A helix with two phenylalanines exposed on one face poses a mixed chemical problem. A binder has to accommodate those large, oily rings while also dealing with the lysine, arginine and small polar side chains around them. That is the site offered here by large ribosomal subunit protein uL29.

The target sequence is: MKAKELRDLTSEELMNKLNDFKSELFSLRFQLATGQLENTARIKFVKKDIAKVKTVLAERKLYETRA

The starting design, a 94-residue minibinder, is: SEQRRAMRAAARDFLEAFPGEDGRGLKRRAARELANATTPAERRRFRERKLRLMERIVEGPDASEDAKNIFRFMREKATPEQVVLFFRALVALQ

Predicted structure:
Amino acid sequence: MKAKELRDLTSEELMNKLNDFKSELFSLRFQLATGQLENTARIKFVKKDIAKVKTVLAERKLYETRA
Amino acid sequence: SEQRRAMRAAARDFLEAFPGEDGRGLKRRAARELANATTPAERRRFRERKLRLMERIVEGPDASEDAKNIFRFMREKATPEQVVLFFRALVALQ
């Protein structure tokens, strides 16, 4: 998901996406650890999406403290 | 191995979600109980015990969303064998 698209979401929607991605990452790690994960590239993409959401949330916090 | 690294990463995320005495208590109880989790029935009982402890923690007032999500995942998606494997990695974490 692109950072531009994430910036259109509310902070509540971003927190929900962050929670969903974190839950998925935990699940994928369990599947990898037990040899059940076929698409290991998904871990990489989910980590990138988590980083993007955190970046957008941090930008919003910066605006709030500067204002 | 990649599998062992993945389980250690999950264990670190777990301790961030269950900080302080919650995580230490879960780790300490697992260290005592893992030796008795060798048959399928024993592994099922181990899983049930861990889920009950986690449930009490996530129903408490200070539970993070991460803790709630991990509990739901383990209750709904993790087999007894996967739970035992995870807690072995947790106990081994420094």

Every structure and every effect on binding described here is a computational prediction, not a measurement.

At the start, the target's F26 and F30 meet binder residues A10 from helix 1, I70, F73 and M74 from helix 4, the loop residue A78, and Q82 and F86 from helix 5. Helix 1 also runs past target R29, L32 and A33. Salt bridges join binder D13 to target R29 and binder D66 to target K22. Each trial mutates the template, meaning the best design so far, and is compared with it. Residues belong to the binder unless identified as the target's.

If the binder carries Q3F+F73Y, does its binding get stronger? No, it is predicted to weaken sharply. In the template, Q3 in helix 1 rests on target A33, while F73 lies against target F26, S27 and F30. The variant cannot be placed on the target with confidence. Tyrosine's hydroxyl may be hard to bury, or the new ring at position 3 may not fit, but the pairing leaves the cause open.

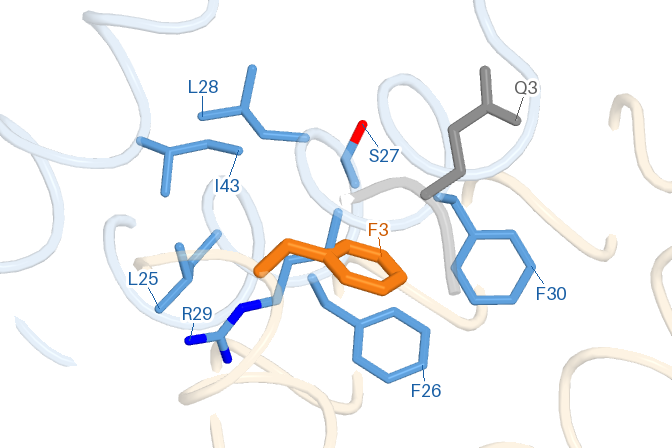
Q3F, with the variant laid onto the template's pose, showing the old side chain in gray, the new one in orange and target residues including F26, R29 and F30 in blue. These views use one predicted model apiece and draw its polar contacts as dashes; some don't hold up in repeat predictions, and the text doesn't count them.

Does E2P+D66L represent an improvement in binding? Yes, a large predicted improvement. At the start of helix 1, E2 leans on target L32, which proline only grazes. In helix 4, D66 gives up its salt bridge, and leucine settles against target K22 and S23. Lysine has a long hydrocarbon stem, and covering it may be worth more than an exposed ion pair, although either mutation could supply the gain. Both are carried forward in the new template.

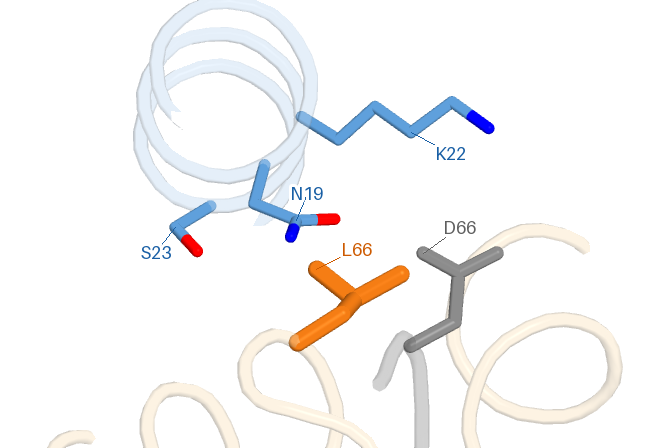
D66L beside target N19, K22 and S23.

How does F86L change the interaction with the target? It likely doesn't, as predicted binding is about the same. Leucine reaches from helix 5 to target F26 and F30, just as phenylalanine does. Helix 1 picks up some contact with target F26, while M74 loses touch with target F30. An aromatic ring therefore seems optional at position 86 if a sizeable hydrophobic group remains. The template keeps F86.

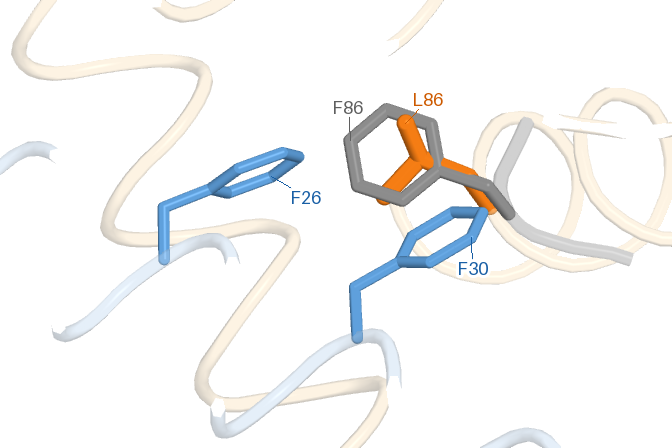
F86L next to target F26 and F30.

Does A92E cost anything in binding? No, predicted binding holds about level. This position lies farther along helix 5, and neither alanine nor glutamate makes a lasting contact with the target. A charge away from the interface can presumably stay in water, where it does little to help or hinder. The mutation is not kept.

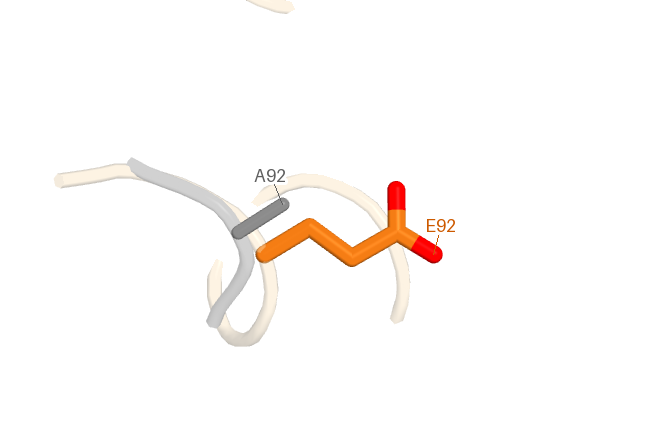
A92E, with no target residue near enough to be drawn.

Up, down or flat: how does F86E affect binding? Down, and far down, in the prediction. Where phenylalanine covers target F26 and F30, the glutamate variant has no reliable bound pose. Since leucine is tolerated here, the missing ring is an unlikely explanation. More probably, a carboxylate pays heavily to shed its water against two nonpolar side chains.

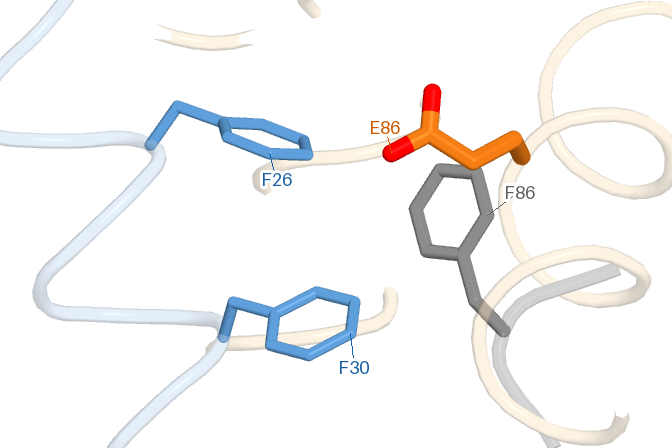
F86E, with the variant laid onto the template's pose near target F26 and F30.

With N69L, does the binder hold the target more tightly? No, modelled binding stays about the same. N69 in helix 4 hydrogen-bonds to target S23. Leucine cannot make that bond, but it still touches the serine and extends to target N19, while F14 gains contact with target F26. The added packing may roughly repay the lost bond. N69 stays in the template.

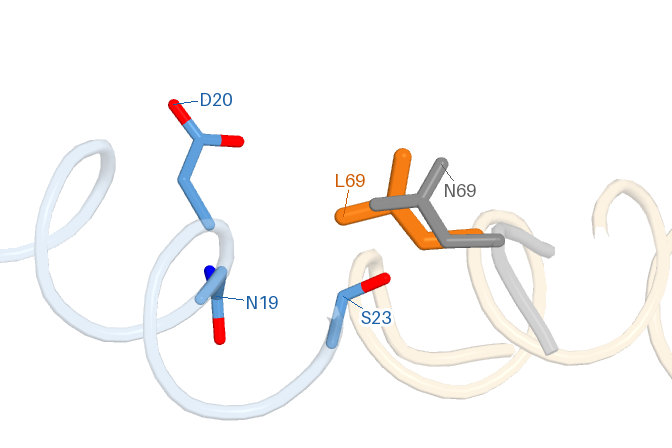
N69L alongside target N19, D20 and S23.

Is P2W+F86T an improvement? No, it is a predicted regression. Proline's light touch on target L32 gives way to a tryptophan with no steady contact. Threonine at position 86 leaves target F26 and only brushes target F30. A short, partly polar side chain plausibly covers those rings too poorly, though the tryptophan may share the blame.

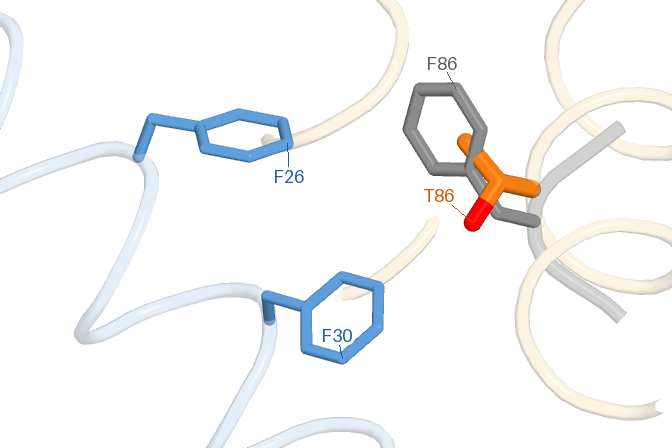
F86T with target F26 and F30.

What does L66R do to the interaction? Probably little, since computed binding is about unchanged. Leucine contacts target K22 and S23, whereas arginine keeps only the lysine and brings a like charge close to it. The template's salt bridge from E16 to target K22 also goes, while D13 and F14 gain contact with target F26. Arginine's hydrocarbon stem may stand in for leucine, suggesting that packing matters more than charge at this spot. The template retains L66.

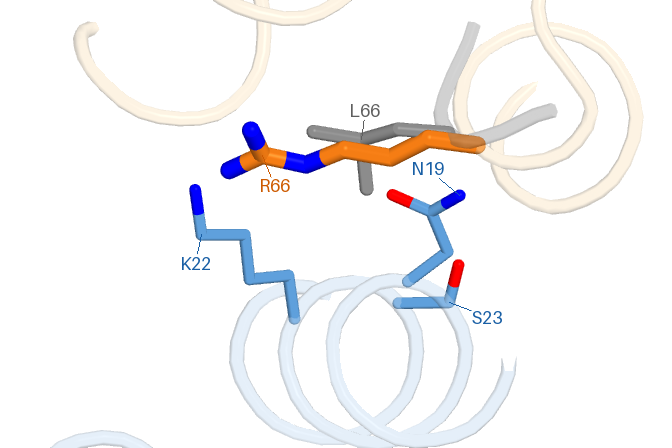
L66R near target N19, K22 and S23.

Does M7Q+I70Q come at a cost? Yes, a large loss of binding is predicted. M7 in helix 1 normally sits on target A33, and I70 in helix 4 on target F26. With glutamine at both, no dependable complex emerges. Polar amides are probably poor substitutes in these greasy contacts, but the trial cannot say which replacement matters more.

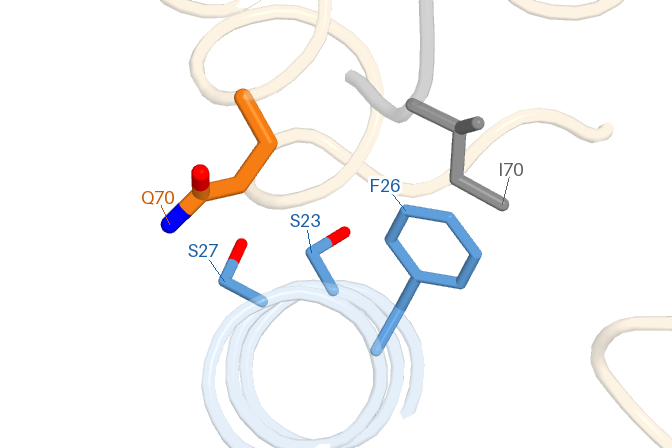
I70Q, with the variant overlaid on the template's pose beside target S23, F26 and S27.

Does A6E+F73D send binding up, send it down or leave it flat? Steeply down, according to the prediction. A6 nestles among target R29, L32 and A33, and F73 spans target F26, S27 and F30. The variant finds no convincing placement. Aspartate would replace a broad nonpolar surface with a charge, and glutamate could crowd the space that alanine fills, so either might be enough.

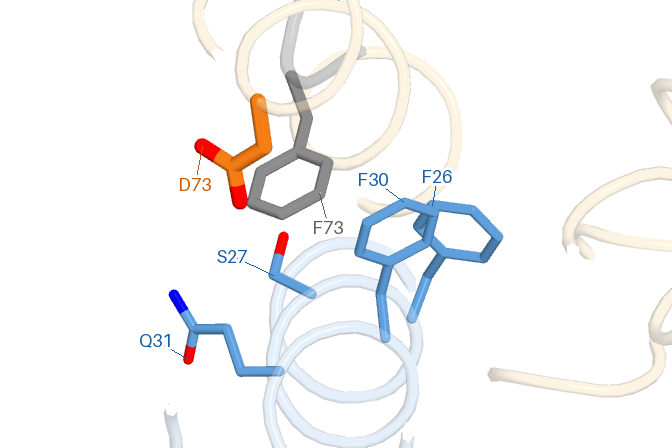
F73D, with the variant set on the template's pose by target F26, S27, F30 and Q31.

If the binder carries A10F, is binding stronger? No, it is expected to be much weaker. The methyl group of A10 lies directly against target F26, and with phenylalanine in its place the bound arrangement becomes uncertain. Two aromatic rings can pack well together, but only when there is room. Helix 1 seems to pass too close to the target to admit another.

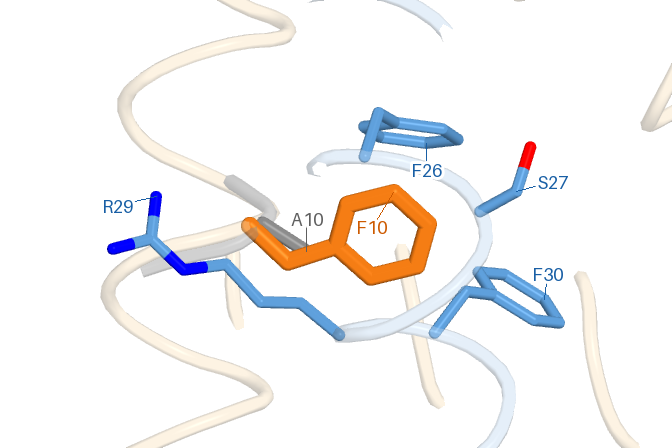
A10F, with the variant superimposed on the template's pose near target F26, S27, R29 and F30.

Does E16D+F73W improve on the template? No, predicted binding falls. Shortening E16 in helix 1 to aspartate removes its salt bridge to target K22. Tryptophan keeps the partners of F73, target F26, S27 and F30, and Q82 gains a hydrogen bond to target T34. The same bridge disappears with L66R at no net cost, which hints that the larger ring fits less well, but neither mutation is tested alone.

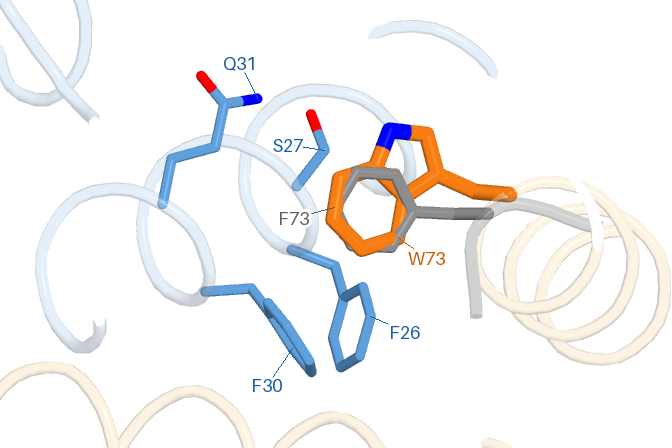
F73W against target F26, S27, F30 and Q31.

How does T79S+V84A alter the interaction? It is predicted to make little difference. T79 lies in the loop before helix 5 and V84 within that helix, and neither position has a persistent target contact before or after. Trimming them apparently leaves the nearby interface residues Q82 and F86 able to do their work. Neither mutation is adopted.

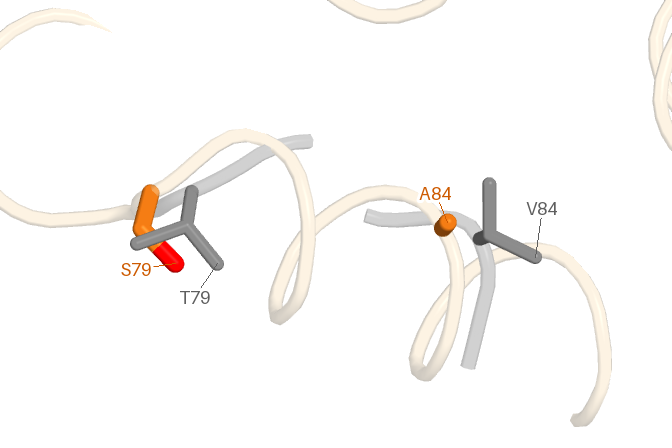
T79S+V84A, with no target residue close enough to appear.

Is there a price for A10R? Yes, modelled binding drops a long way. Arginine abandons alanine's contact with target F26 and lies against target R29, another positive side chain. A6 also loses its hold on target R29 and L32. Repulsion may contribute, but uncharged phenylalanine fares badly here too, so excess bulk is the simpler explanation for both.

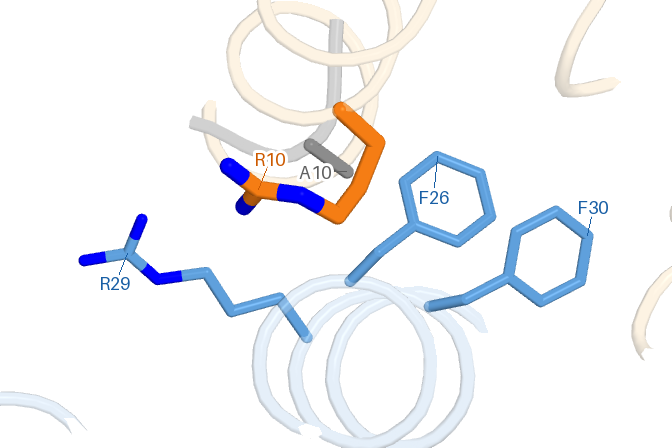
A10R among target F26, R29 and F30.

Up, down or flat for M7S+F73W? Down, by a wide predicted margin. Serine hardly reaches target A33, where methionine rests. Tryptophan now contacts target S27, F30 and Q31 and leaves target F26, and the bridge from E16 to target K22 is lost. The drop exceeds that of E16D+F73W, which suggests that methionine's reach is useful, though the differing partner mutations prevent a clean comparison.

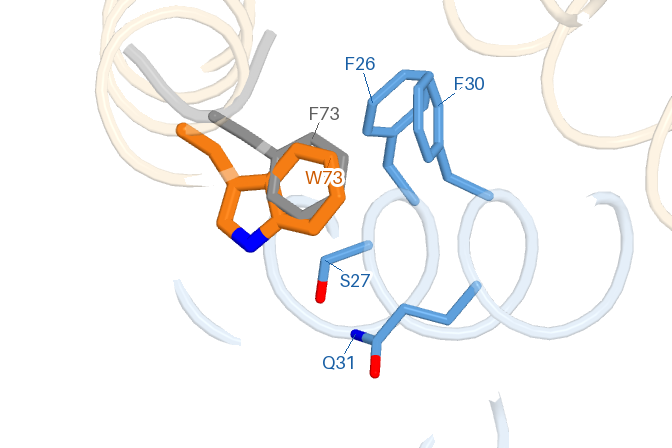
F73W with target F26, S27, F30 and Q31 around it.

Would M7Y+D13F make binding stronger? No, the prediction is for far weaker binding. Tyrosine preserves the contact of M7 with target A33. Farther along helix 1, D13 loses its salt bridge to target R29, and phenylalanine instead lies against target K22, L25 and F26. New nonpolar contacts are evidently no guarantee of a gain. Leaving the arginine without its partner may be costly, as may the wider side chain at position 7.

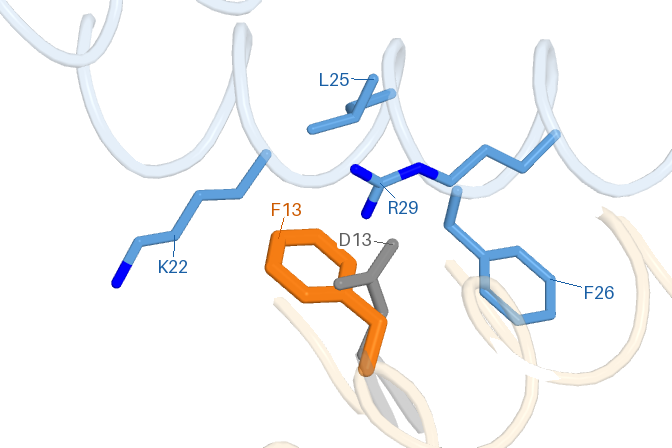
D13F beside target K22, L25, F26 and R29.

Does I70W amount to an improvement? No, it is a large computed regression. Both side chains touch target F26, and the only contact lost is between L66 and target S23, so the contacts alone explain little. Tryptophan is much bigger than isoleucine and may wedge helix 4 out of its preferred position.

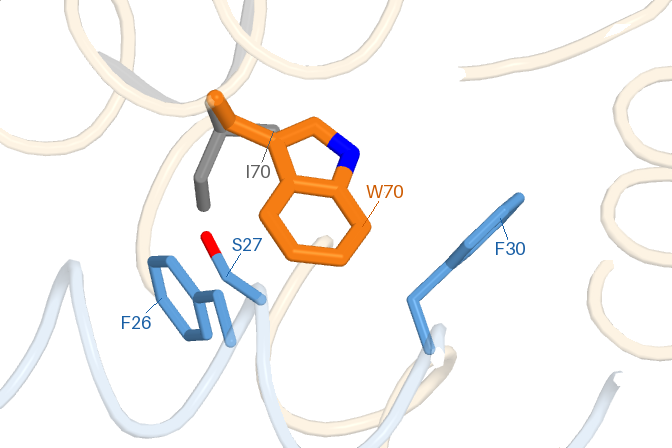
I70W next to target F26, S27 and F30.

How does L66V change the interaction? It is predicted to strengthen it. Leucine's contacts with target K22 and S23 become valine's with target N19 and K22. In helix 1, A10 gains the contact with target R29 that A6 loses, and D13 and F14 meet target F26. Those helix 1 shifts also accompany the neutral L66R, so they cannot explain the gain alone. A compact, branched side chain may simply fit this edge of the site better. The mutation is kept.

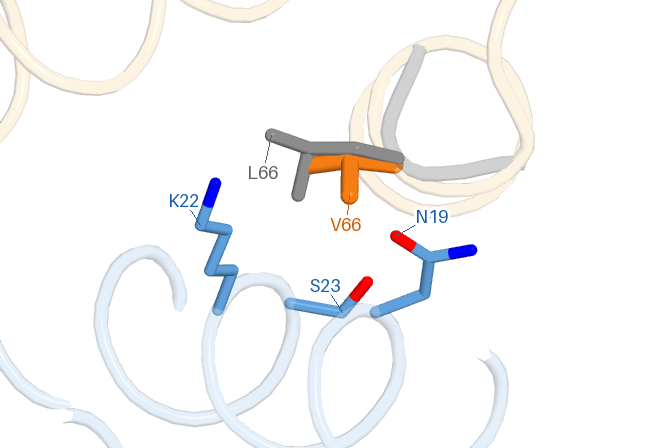
L66V alongside target N19, K22 and S23.

The best design overall carries E2P+L66V in its lineage, amounting to E2P+D66V relative to the start. It ranks far above the starting design in predicted binding, and its interface is modelled with confidence.

Its sequence is: SPQRRAMRAAARDFLEAFPGEDGRGLKRRAARELANATTPAERRRFRERKLRLMERIVEGPDASEVAKNIFRFMREKATPEQVVLFFRALVALQ

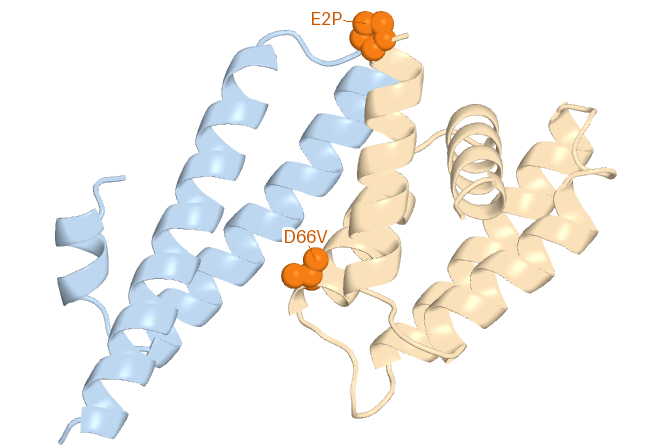
The whole final complex, with the target in pale blue, the binder in pale orange and the changed side chains, P2 and V66, as orange spheres.

The predictions favor a binder that gives the target's F26 and F30 a closely fitted hydrophobic cover, built from A10, I70, F73 and F86 with support from F14, M74, A78 and Q82. Size appears to matter as much as oiliness. Position 10 does best with tiny alanine, position 70 with medium-sized isoleucine, and position 86 with phenylalanine or leucine. Phenylalanine is the safest choice at 73, as is methionine at 7 against target A33, although replacements at those two positions are only seen in pairs.

Around that core, the favored designs keep a small A6 by target L32 and A33, and an acidic D13 paired with target R29. Opposite target N19 and K22, position 66 needs no complementary charge and does best with compact, nonpolar valine. Position 69 accepts either asparagine or leucine against target S23, and proline at position 2 is compatible with the interface, though its own contribution is unknown. What the predictions discourage is bulk at positions 10 and 70, and charged or short polar side chains in place of the hydrophobic ones that cover the target's two phenylalanines.